# Nanobody mutations against a pterin pyrophosphokinase

The target was 2-amino-4-hydroxy-6-hydroxymethyldihydropteridine pyrophosphokinase from Pseudomonadota.

Target sequence: MPASRRCTCACANRRRPSPCCAARLAWKSSAAVNAVAEHPGRLSGDAVPTGPVRAHVGLGGNIGDRKANLETAISRLGETPGITLVARSSFIGTEPWGKTDQEWFLNAAIAVDTTLSARQLLETCLAVETAMGRVREEKWGPRIIDLDILTYGDALIDEEGLQVPHPYIAEREFVLEPLAEIAPDLMIGGKTVRELLNKD

Starting nanobody, numbered sequentially rather than by an antibody scheme: DVQLQASGGGSVQAGGSLRLSCVASQNISSFDRLGWYRQVPGSQRERVALIAGANIIYAGSVEGRFTISRDNAKNSIYLQMNNLKPEDSAVYYCRAANEGQYWGQGTQVTVSS

Co-folded model of the target and the binder:
């Protein structure tokens, strides 16, 4: 959401991703339709852009040759028709969650220019993850690579399986630090990456 | 393996200045992230200043008063702390990070009112 609660508006920041979509439909069918402006930047995940869109993708992995795995994922994304790699962060090691016998994660962020819709970009990320697979048969075991769409232009998307901006960016330093390396002034929920890292 | 040695802490009165230094055992140009963090007893370590690639980020509580810098020729990272306040009292740790993360041993800063 590009502007804060300046929205103007009644209910902007807030709120209710899935009810917001449902409320939008209900709003359309009621008298409020004529009184309520749509939020700026709201987009269907299927909308095909008319020109390149700057998107950011987060990468993480904690098993095997982590550096090679992240490099392979970046390379596959960059070789995908409709995706152009614009910038990539260096890799950062972070402690794993839960089990102490796991390796540290390596994390990175990339910026791409894409002519794909947000849904197509998600499908590409999922296809890369699936092709790279999992090394353990255990449910809940670590996978070789995690790819998350962080932003897609200034769009606000809240659909099944596709939330943009990624809902947990502001809470995750392992996302914000690599983003600060390549896009410190990127706006996420009314604050820049720089501002999000400055919170105490 | 990288070793970081932090120094320059001490006691000052509010409004005073200190300059922290952190010397690395290896060339710091190989690190993509360099920073200073601080910790008071019983709290989590918090970021004070970060060099991330070409960008510098400060905690809101220190912006305008603290300046992080690096000197690659001396393998050193600095934190100039001006207009110190009692709430700046903490142990300060330097950090150098790439695929790994390396921490200095800390240096105590105590600001008296």
């Amino acid at each position: 959401m590009p502007a804060s609660r300046r929205c103007t508006c009644a209910c902007a920041n807030r709120r209710r991703p899935s009810p917001c979509c449902a409320a939008r439909l209900a709003w359309k069918s009621s008298a409020a339709v004529n009184a309520v402006a749509e939020h700026p930047g709201r987009l269907s995940g299927d909308a095909v852009p008319t020109g390149p869109v700057r998107a950011h993708v987060g990468l993480g992995g904690n098993i095997g040759d982590r550096k090679a795995n992240l490099e392979t994922a970046i390379s596959r994304l960059g070789e995908t028709p409709g995706i152009t790699l614009v910038a990539r962060s260096s890799f950062i090691g972070t402690e794993p969650w839960g089990k102490t016998d796991q390796e540290w994660f390596l994390n990175a962020a990339i910026a791409v220019d894409t002519t794909l819709s947000a849904r197509q970009l998600l499908e590409t990320c999922l296809a890369v993850e699936t092709a790279m697979g999992r090394v353990r048969e255990e449910k809940w075991g670590p996978r070789i690579i995690d790819l998350d769409i962080l932003t897609y232009g200034d769009a606000l998307i809240d659909e099944e399986g596709l939330q943009v901006p990624h809902p947990y960016i502001a809470e995750r330093e392992f996302v914000l630090e690599p983003l600060a390396e390549i896009a410190p002034d990127l706006m996420i929920g009314g604050k820049t990456v720089r501002e999000l890292l400055n919170k105490d | 393996d990288v070793q970081l040695q932090a120094s320059g802490g001490g006691s000052v009165q509010a409004g005073g200045s200190l300059r922290l230094s952190c010397v690395a055992s290896q060339n710091i140009s190989s690190f993509d992230r360099l920073g200073w963090y601080r910790q008071v007893p019983g709290s989590q370590r918090e970021r004070v200043a970060l060099i991330a690639g070409a960008n510098i980020i400060y905690a809101g509580s220190v912006e305008g008063r603290f300046t992080i810098s690096r000197d690659n020729a001396k393998n050193s990272i600095y934190l100039q702390m001006n207009n110190l306040k009692p709430e700046d009292s903490a142990v300060y740790y330097c950090r150098a990070a790439n695929e790994g993360q390396y921490w200095g041993q800390g240096t105590q800063v105590t600001v008296s009112s």

Every structure and every gain, loss or tie described here was computed, not measured.

## Step 1

The nanobody's mutations were Ile56 to Gly, Ile57 to Thr and Arg95 to Lys. In CDR2, Ile56's backbone had hydrogen-bonded to target Arg194, and Ile57 had rested against that residue. In CDR3, Arg95 had formed a salt bridge with target Glu177.

The variant sharply reduced predicted binding relative to the parent, here the starting design, and was dropped. No reliable pose emerged, so the cause stayed unclear.

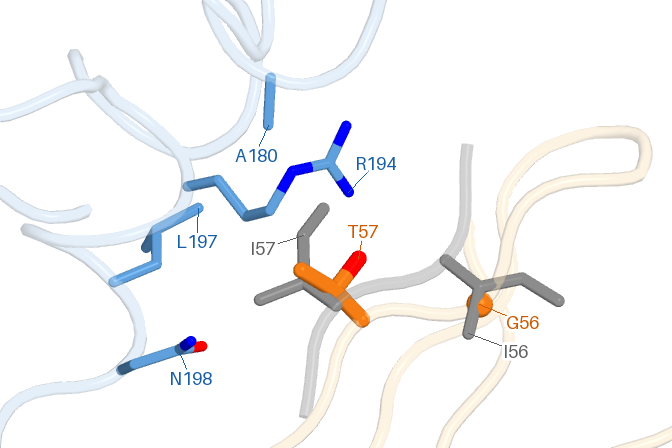
Ile57 to Thr and Ile56 to Gly overlaid on the parent's pose, with old side chains gray, new ones orange and target Ala180, Arg194, Leu197 and Asn198 blue. These views use one predicted model apiece and draw its polar contacts as dashes; the description keeps to bonds found in a majority of the models.

## Step 2

This step combined Phe31 to Ile and Asp32 to Asn in CDR1 with Ile56 to Thr. Phe31 had no lasting target contact, and Ile56 bonded through its backbone. Asp32 hydrogen-bonded to target Ser90 but lay near the like-charged target Glu181.

This form was predicted to grip the target more tightly and became the parent. Asn32 touched Ser90 and hydrogen-bonded to Glu181, while Ile31 and Thr56 behaved like their predecessors. Relief of charge repulsion was a plausible reason, though no mutation was tested alone.

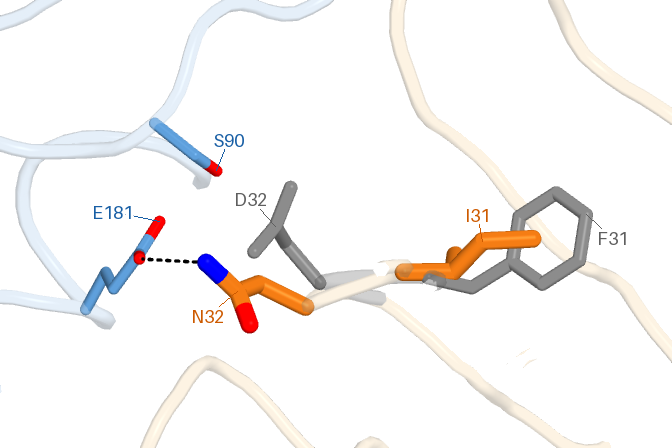
Asp32 to Asn and Phe31 to Ile, with target Ser90 and Glu181.

## Step 3

Gly53 to Ser was paired with Glu99 to Pro. Gly53, in CDR2, had grazed target Glu181. Glu99, in CDR3, had formed a salt bridge with target Lys67 and leaned on target Leu106.

Introduced into the parent, the pair produced a large loss in modelled binding and was discarded. The pose was uncertain. Proline cannot form a salt bridge and restricts the backbone, either of which might have mattered.

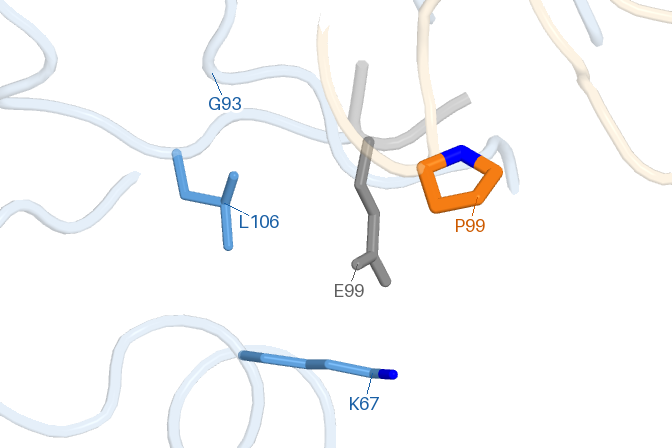
Glu99 to Pro, with target Lys67, Gly93 and Leu106.

## Step 4

The mutations were Gly53 to Pro and Asn98 to Arg. Gly53 only brushed target Glu181, while Asn98, in CDR3, shared a backbone hydrogen bond with target Gly93.

Binding was predicted to become much weaker, and the parent stayed. With no dependable pose, contacts offered no explanation.

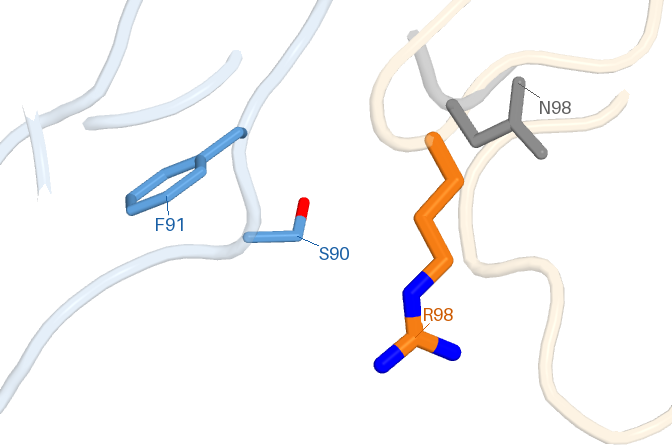
Asn98 to Arg, with target Ser90 and Phe91.

## Step 5

CDR2 received Ala52 to Thr, Gly53 to Tyr and Ala59 to Arg. Ala52 had nestled against target Ala180 and Glu181. Gly53 and Ala59 had lightly touched target Glu181 and Asn198, respectively.

The expected effect on affinity was strongly detrimental, and none was kept. Arg59 gained a salt bridge with target Asp200 and a hydrogen bond to target Lys199's backbone. However, Thr52 scarcely reached Glu181 and Tyr53 found no stable contact, suggesting that larger residues fitted poorly beside this helix.

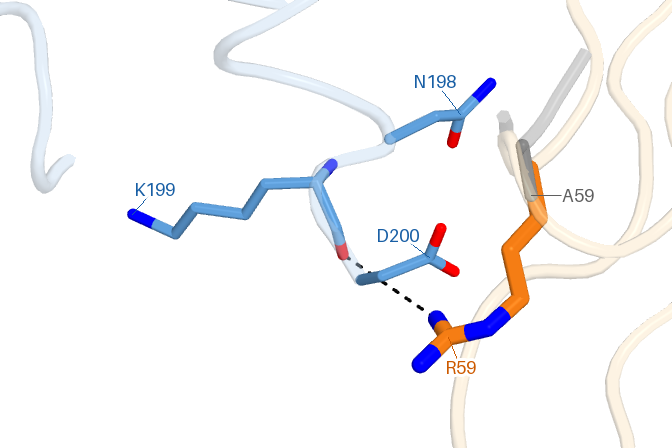
Ala59 to Arg, with target Asn198, Lys199 and Asp200.

## Step 6

Thr56 to Gly was tried alone, at a residue whose backbone hydrogen-bonded to target Arg194.

Judged against the parent, it conferred greatly diminished predicted binding, so Thr56 remained. The bond survived and Ile57 even gained contact with target Leu197, leaving the loss unexplained by contacts. Glycine may have made this segment too flexible.

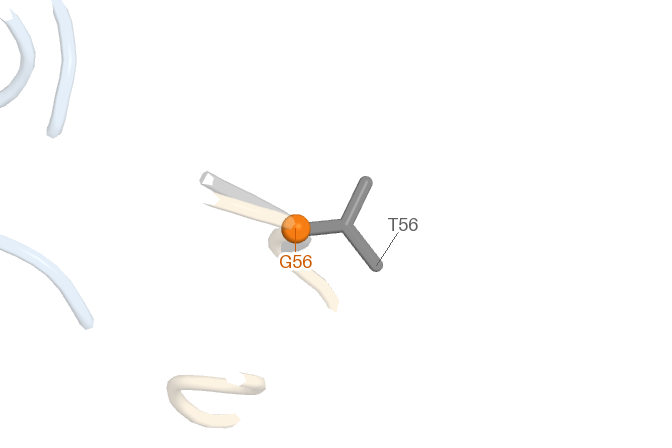
Thr56 to Gly, with no target residue near enough to draw.

## Step 7

This step joined Ile57 to Lys, Asn98 to Val and Glu99 to Tyr. Ile57 had lain against target Arg194 and Asn198, and Asn98 had bonded backbone to backbone with target Gly93. Glu99 had engaged target Lys67 and Leu106.

The variant cut computed binding steeply and was set aside. It had no trustworthy pose. Placing a positive charge near Arg194 and removing Lys67's acidic partner were both possible causes.

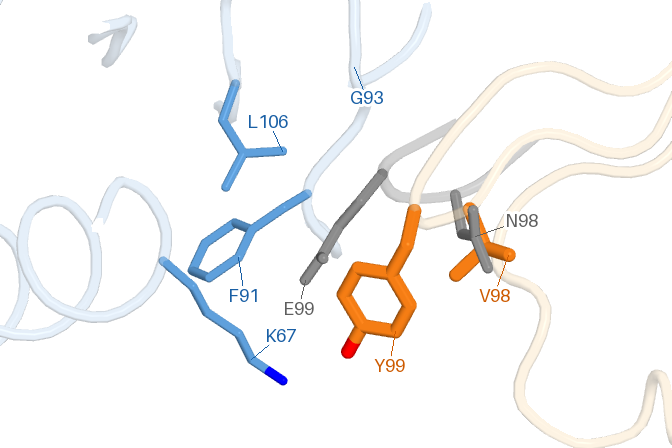
Glu99 to Tyr and Asn98 to Val overlaid on the parent's pose, with target Lys67, Phe91, Gly93 and Leu106.

## Step 8

Ile57 to Phe changed the side chain resting on target Arg194 and Asn198.

This form was predicted to hold the target about as tightly as the parent, which was retained. The ring spread across target Ala180, Pro184, Arg194 and Leu197, and nanobody Gly60 gained a backbone hydrogen bond with Asn198. Framework Arg47 lost a salt bridge with target Glu177, perhaps offsetting those gains.

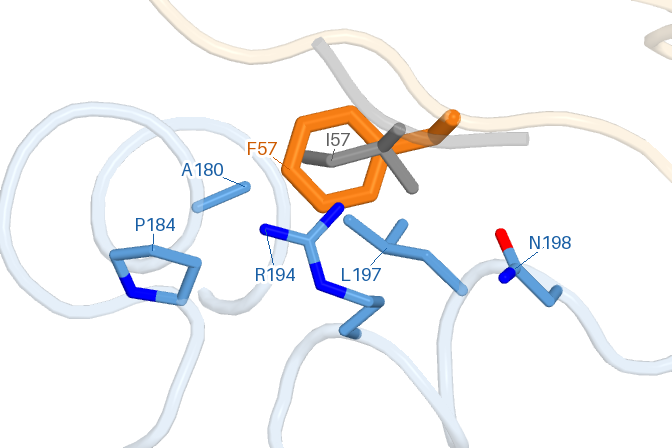
Ile57 to Phe, with target Ala180, Pro184, Arg194, Leu197 and Asn198.

## Step 9

The mutations were Asn55 to Tyr, Ala97 to Leu and Glu99 to Gln. Asn55, in CDR2, had hydrogen-bonded to the backbone of target Ala180 and Glu181 and touched target Pro184. Ala97, in CDR3, had skimmed target Ile92, and Glu99 had paired with target Lys67.

Together they produced a heavy loss in predicted binding and were not adopted. No pose was convincing. Losing Asn55's compact amide or Glu99's charge could have contributed.

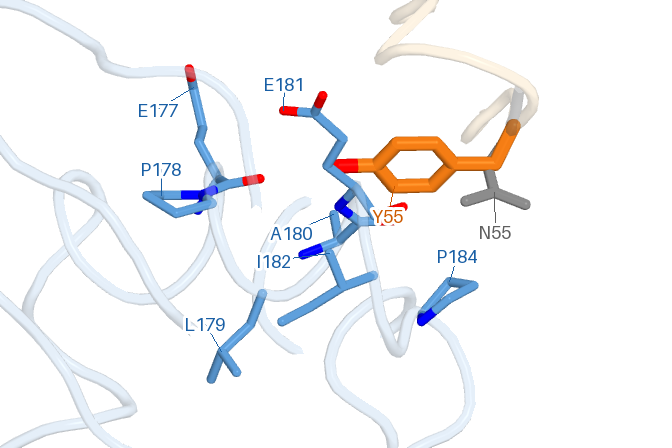
Asn55 to Tyr overlaid on the parent's pose, with target Glu177 through Ile182 and Pro184.

## Step 10

Glu99 to Lys reversed the charge of the residue contacting target Lys67 and Leu106.

The result was far weaker predicted binding, so Glu99 stayed. Lys99 still lay against Leu106, but the salt bridge was gone. Lys67 probably favored an acidic partner, consistent with the earlier variants carrying Pro, Tyr or Gln here.

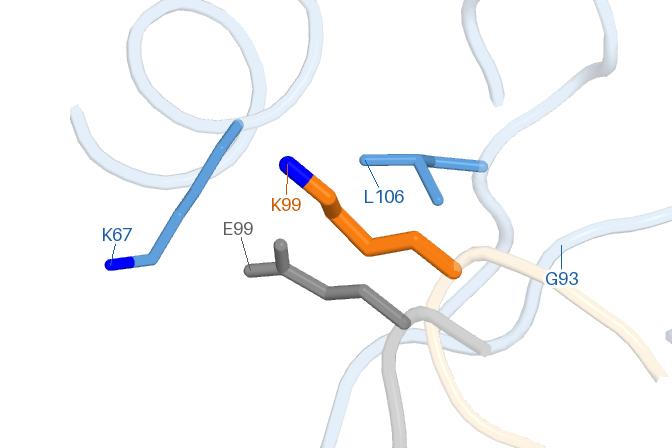
Glu99 to Lys, with target Lys67, Gly93 and Leu106.

## Step 11

Thr56 to Val accompanied Ile57 to Glu. Thr56's backbone had bonded to target Arg194, and Ile57 had covered Arg194 and target Asn198.

The modelled effect on affinity was severely detrimental, and both were dropped. The pose was unresolved. Although glutamate could in principle pair with Arg194, the site may have needed nonpolar bulk against the arginine's hydrocarbon stem.

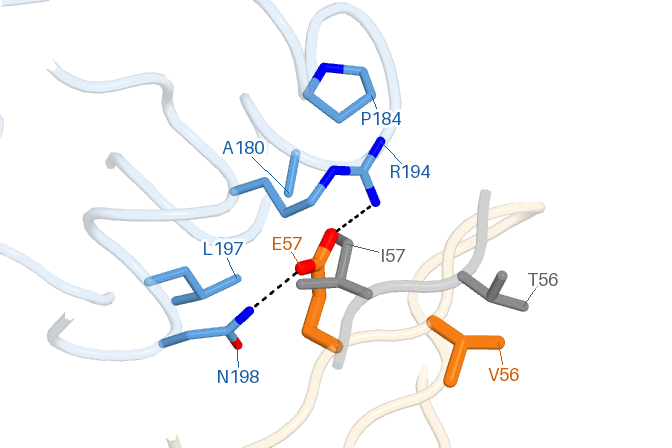
Ile57 to Glu and Thr56 to Val, with target Ala180, Pro184, Arg194, Leu197 and Asn198.

## Step 12

Arg33 to Lys altered CDR1. On the target, Arg33 had hydrogen-bonded to Ser90, pressed against Ile92 and formed salt bridges with Glu177 and Glu181.

Against the parent, the mutation conferred essentially no change in predicted binding and was not kept. Lys33 touched Glu177 but retained only the Glu181 salt bridge, suggesting that arginine's extra contacts brought little net benefit.

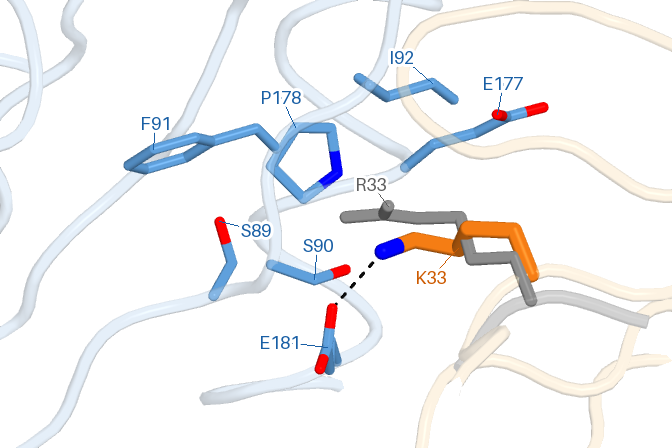
Arg33 to Lys, with target Ser89 through Ile92, Glu177, Pro178 and Glu181.

## Step 13

Arg33 to Val replaced the same residue, which reached target Ser90, Ile92, Glu177 and Glu181.

The variant improved computed binding and became the parent. Val33 touched only Ile92, and nanobody Asn32 stopped packing against Ser90. Partly burying a charge may have cost more than the salt bridges repaid, whereas valine offered Ile92 a nonpolar neighbor.

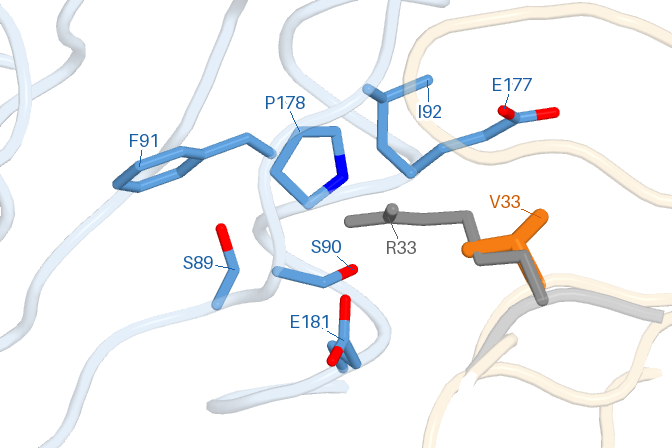
Arg33 to Val, with target Ser89 through Ile92, Glu177, Pro178 and Glu181.

## Step 14

Ile57 to Ala shortened the side chain lying on target Arg194.

This form was expected to grip far less tightly, so Ile57 remained. Ala57 still touched Arg194, but presumably covered too little surface, which fitted the tolerance for Phe here.

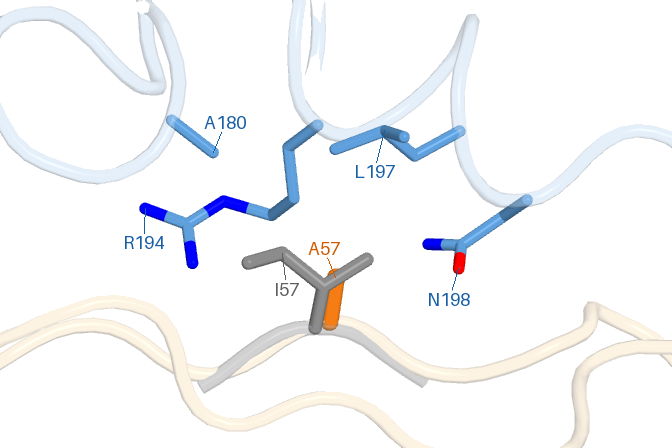
Ile57 to Ala, with target Ala180, Arg194, Leu197 and Asn198.

## Step 15

Val33 to Phe was combined with Ala59 to Lys. Val33 had contacted target Ile92, and Ala59 had only grazed target Asn198 and Asp200.

Introduced into the parent, the pair produced a gain in predicted binding and was kept. Phe33 fitted against target Ser90, Ile92, Glu177, Pro178 and Glu181, and Lys59 formed a salt bridge with Asp200. Nanobody Ala97 settled against Ile92, while Asn32 lost its Glu181 contacts. Fuller packing, the new charge pair or both could have accounted for the gain.

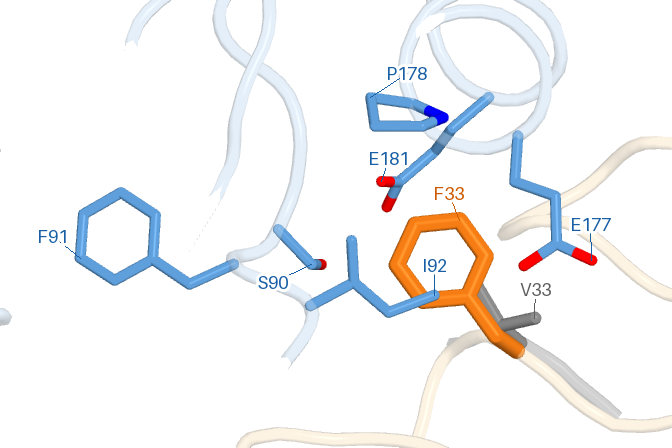
Val33 to Phe, with target Ser90, Phe91, Ile92, Glu177, Pro178 and Glu181.

## What the predictions favored

The best design came from step 15, with a confidently modelled interface and far better predicted binding than the start. It carried Phe31 to Ile, Asp32 to Asn, Arg33 to Phe, Ile56 to Thr and Ala59 to Lys.

Final sequence: DVQLQASGGGSVQAGGSLRLSCVASQNISSINFLGWYRQVPGSQRERVALIAGANTIYKGSVEGRFTISRDNAKNSIYLQMNNLKPEDSAVYYCRAANEGQYWGQGTQVTVSS

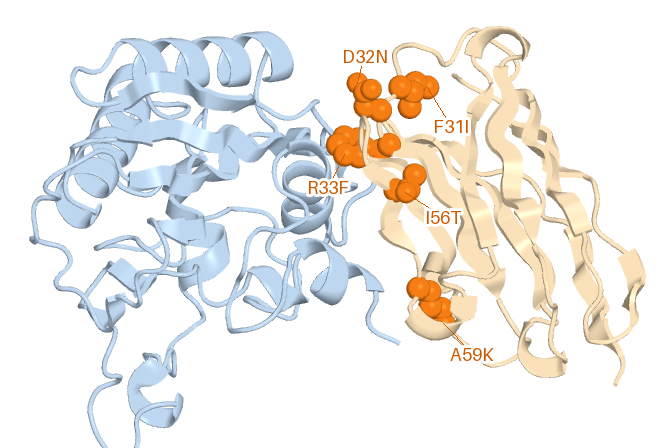
The final complex, with the target pale blue, the nanobody pale orange and side chains differing from the start as orange spheres.

The predictions favored nonpolar side chains at nanobody position 33, against target Ile92, and at 57, where target Arg194 suited the bulk of Ile or Phe. They favored an acid at 99, facing target Lys67. Neutral Asn32 near target Ser90 and Glu181, and Lys59 beside target Asp200, appeared helpful, though only in combinations.

The final interface also retained salt bridges from nanobody Arg47 and Arg95 to target Glu173 and Glu177, respectively. Small Ala52 and polar Asn55 met target Ala180 and Glu181, while the backbones of Thr56, Tyr58 and Asn98 bonded to target Arg194, Asn198 and Gly93, in that order.

The clearest things to avoid were Gly at 56, Ala at 57 and Lys at 99. Replacing Gly53 and placing polar or charged residues at 57 also looked unfavorable, although those changes were never tested alone.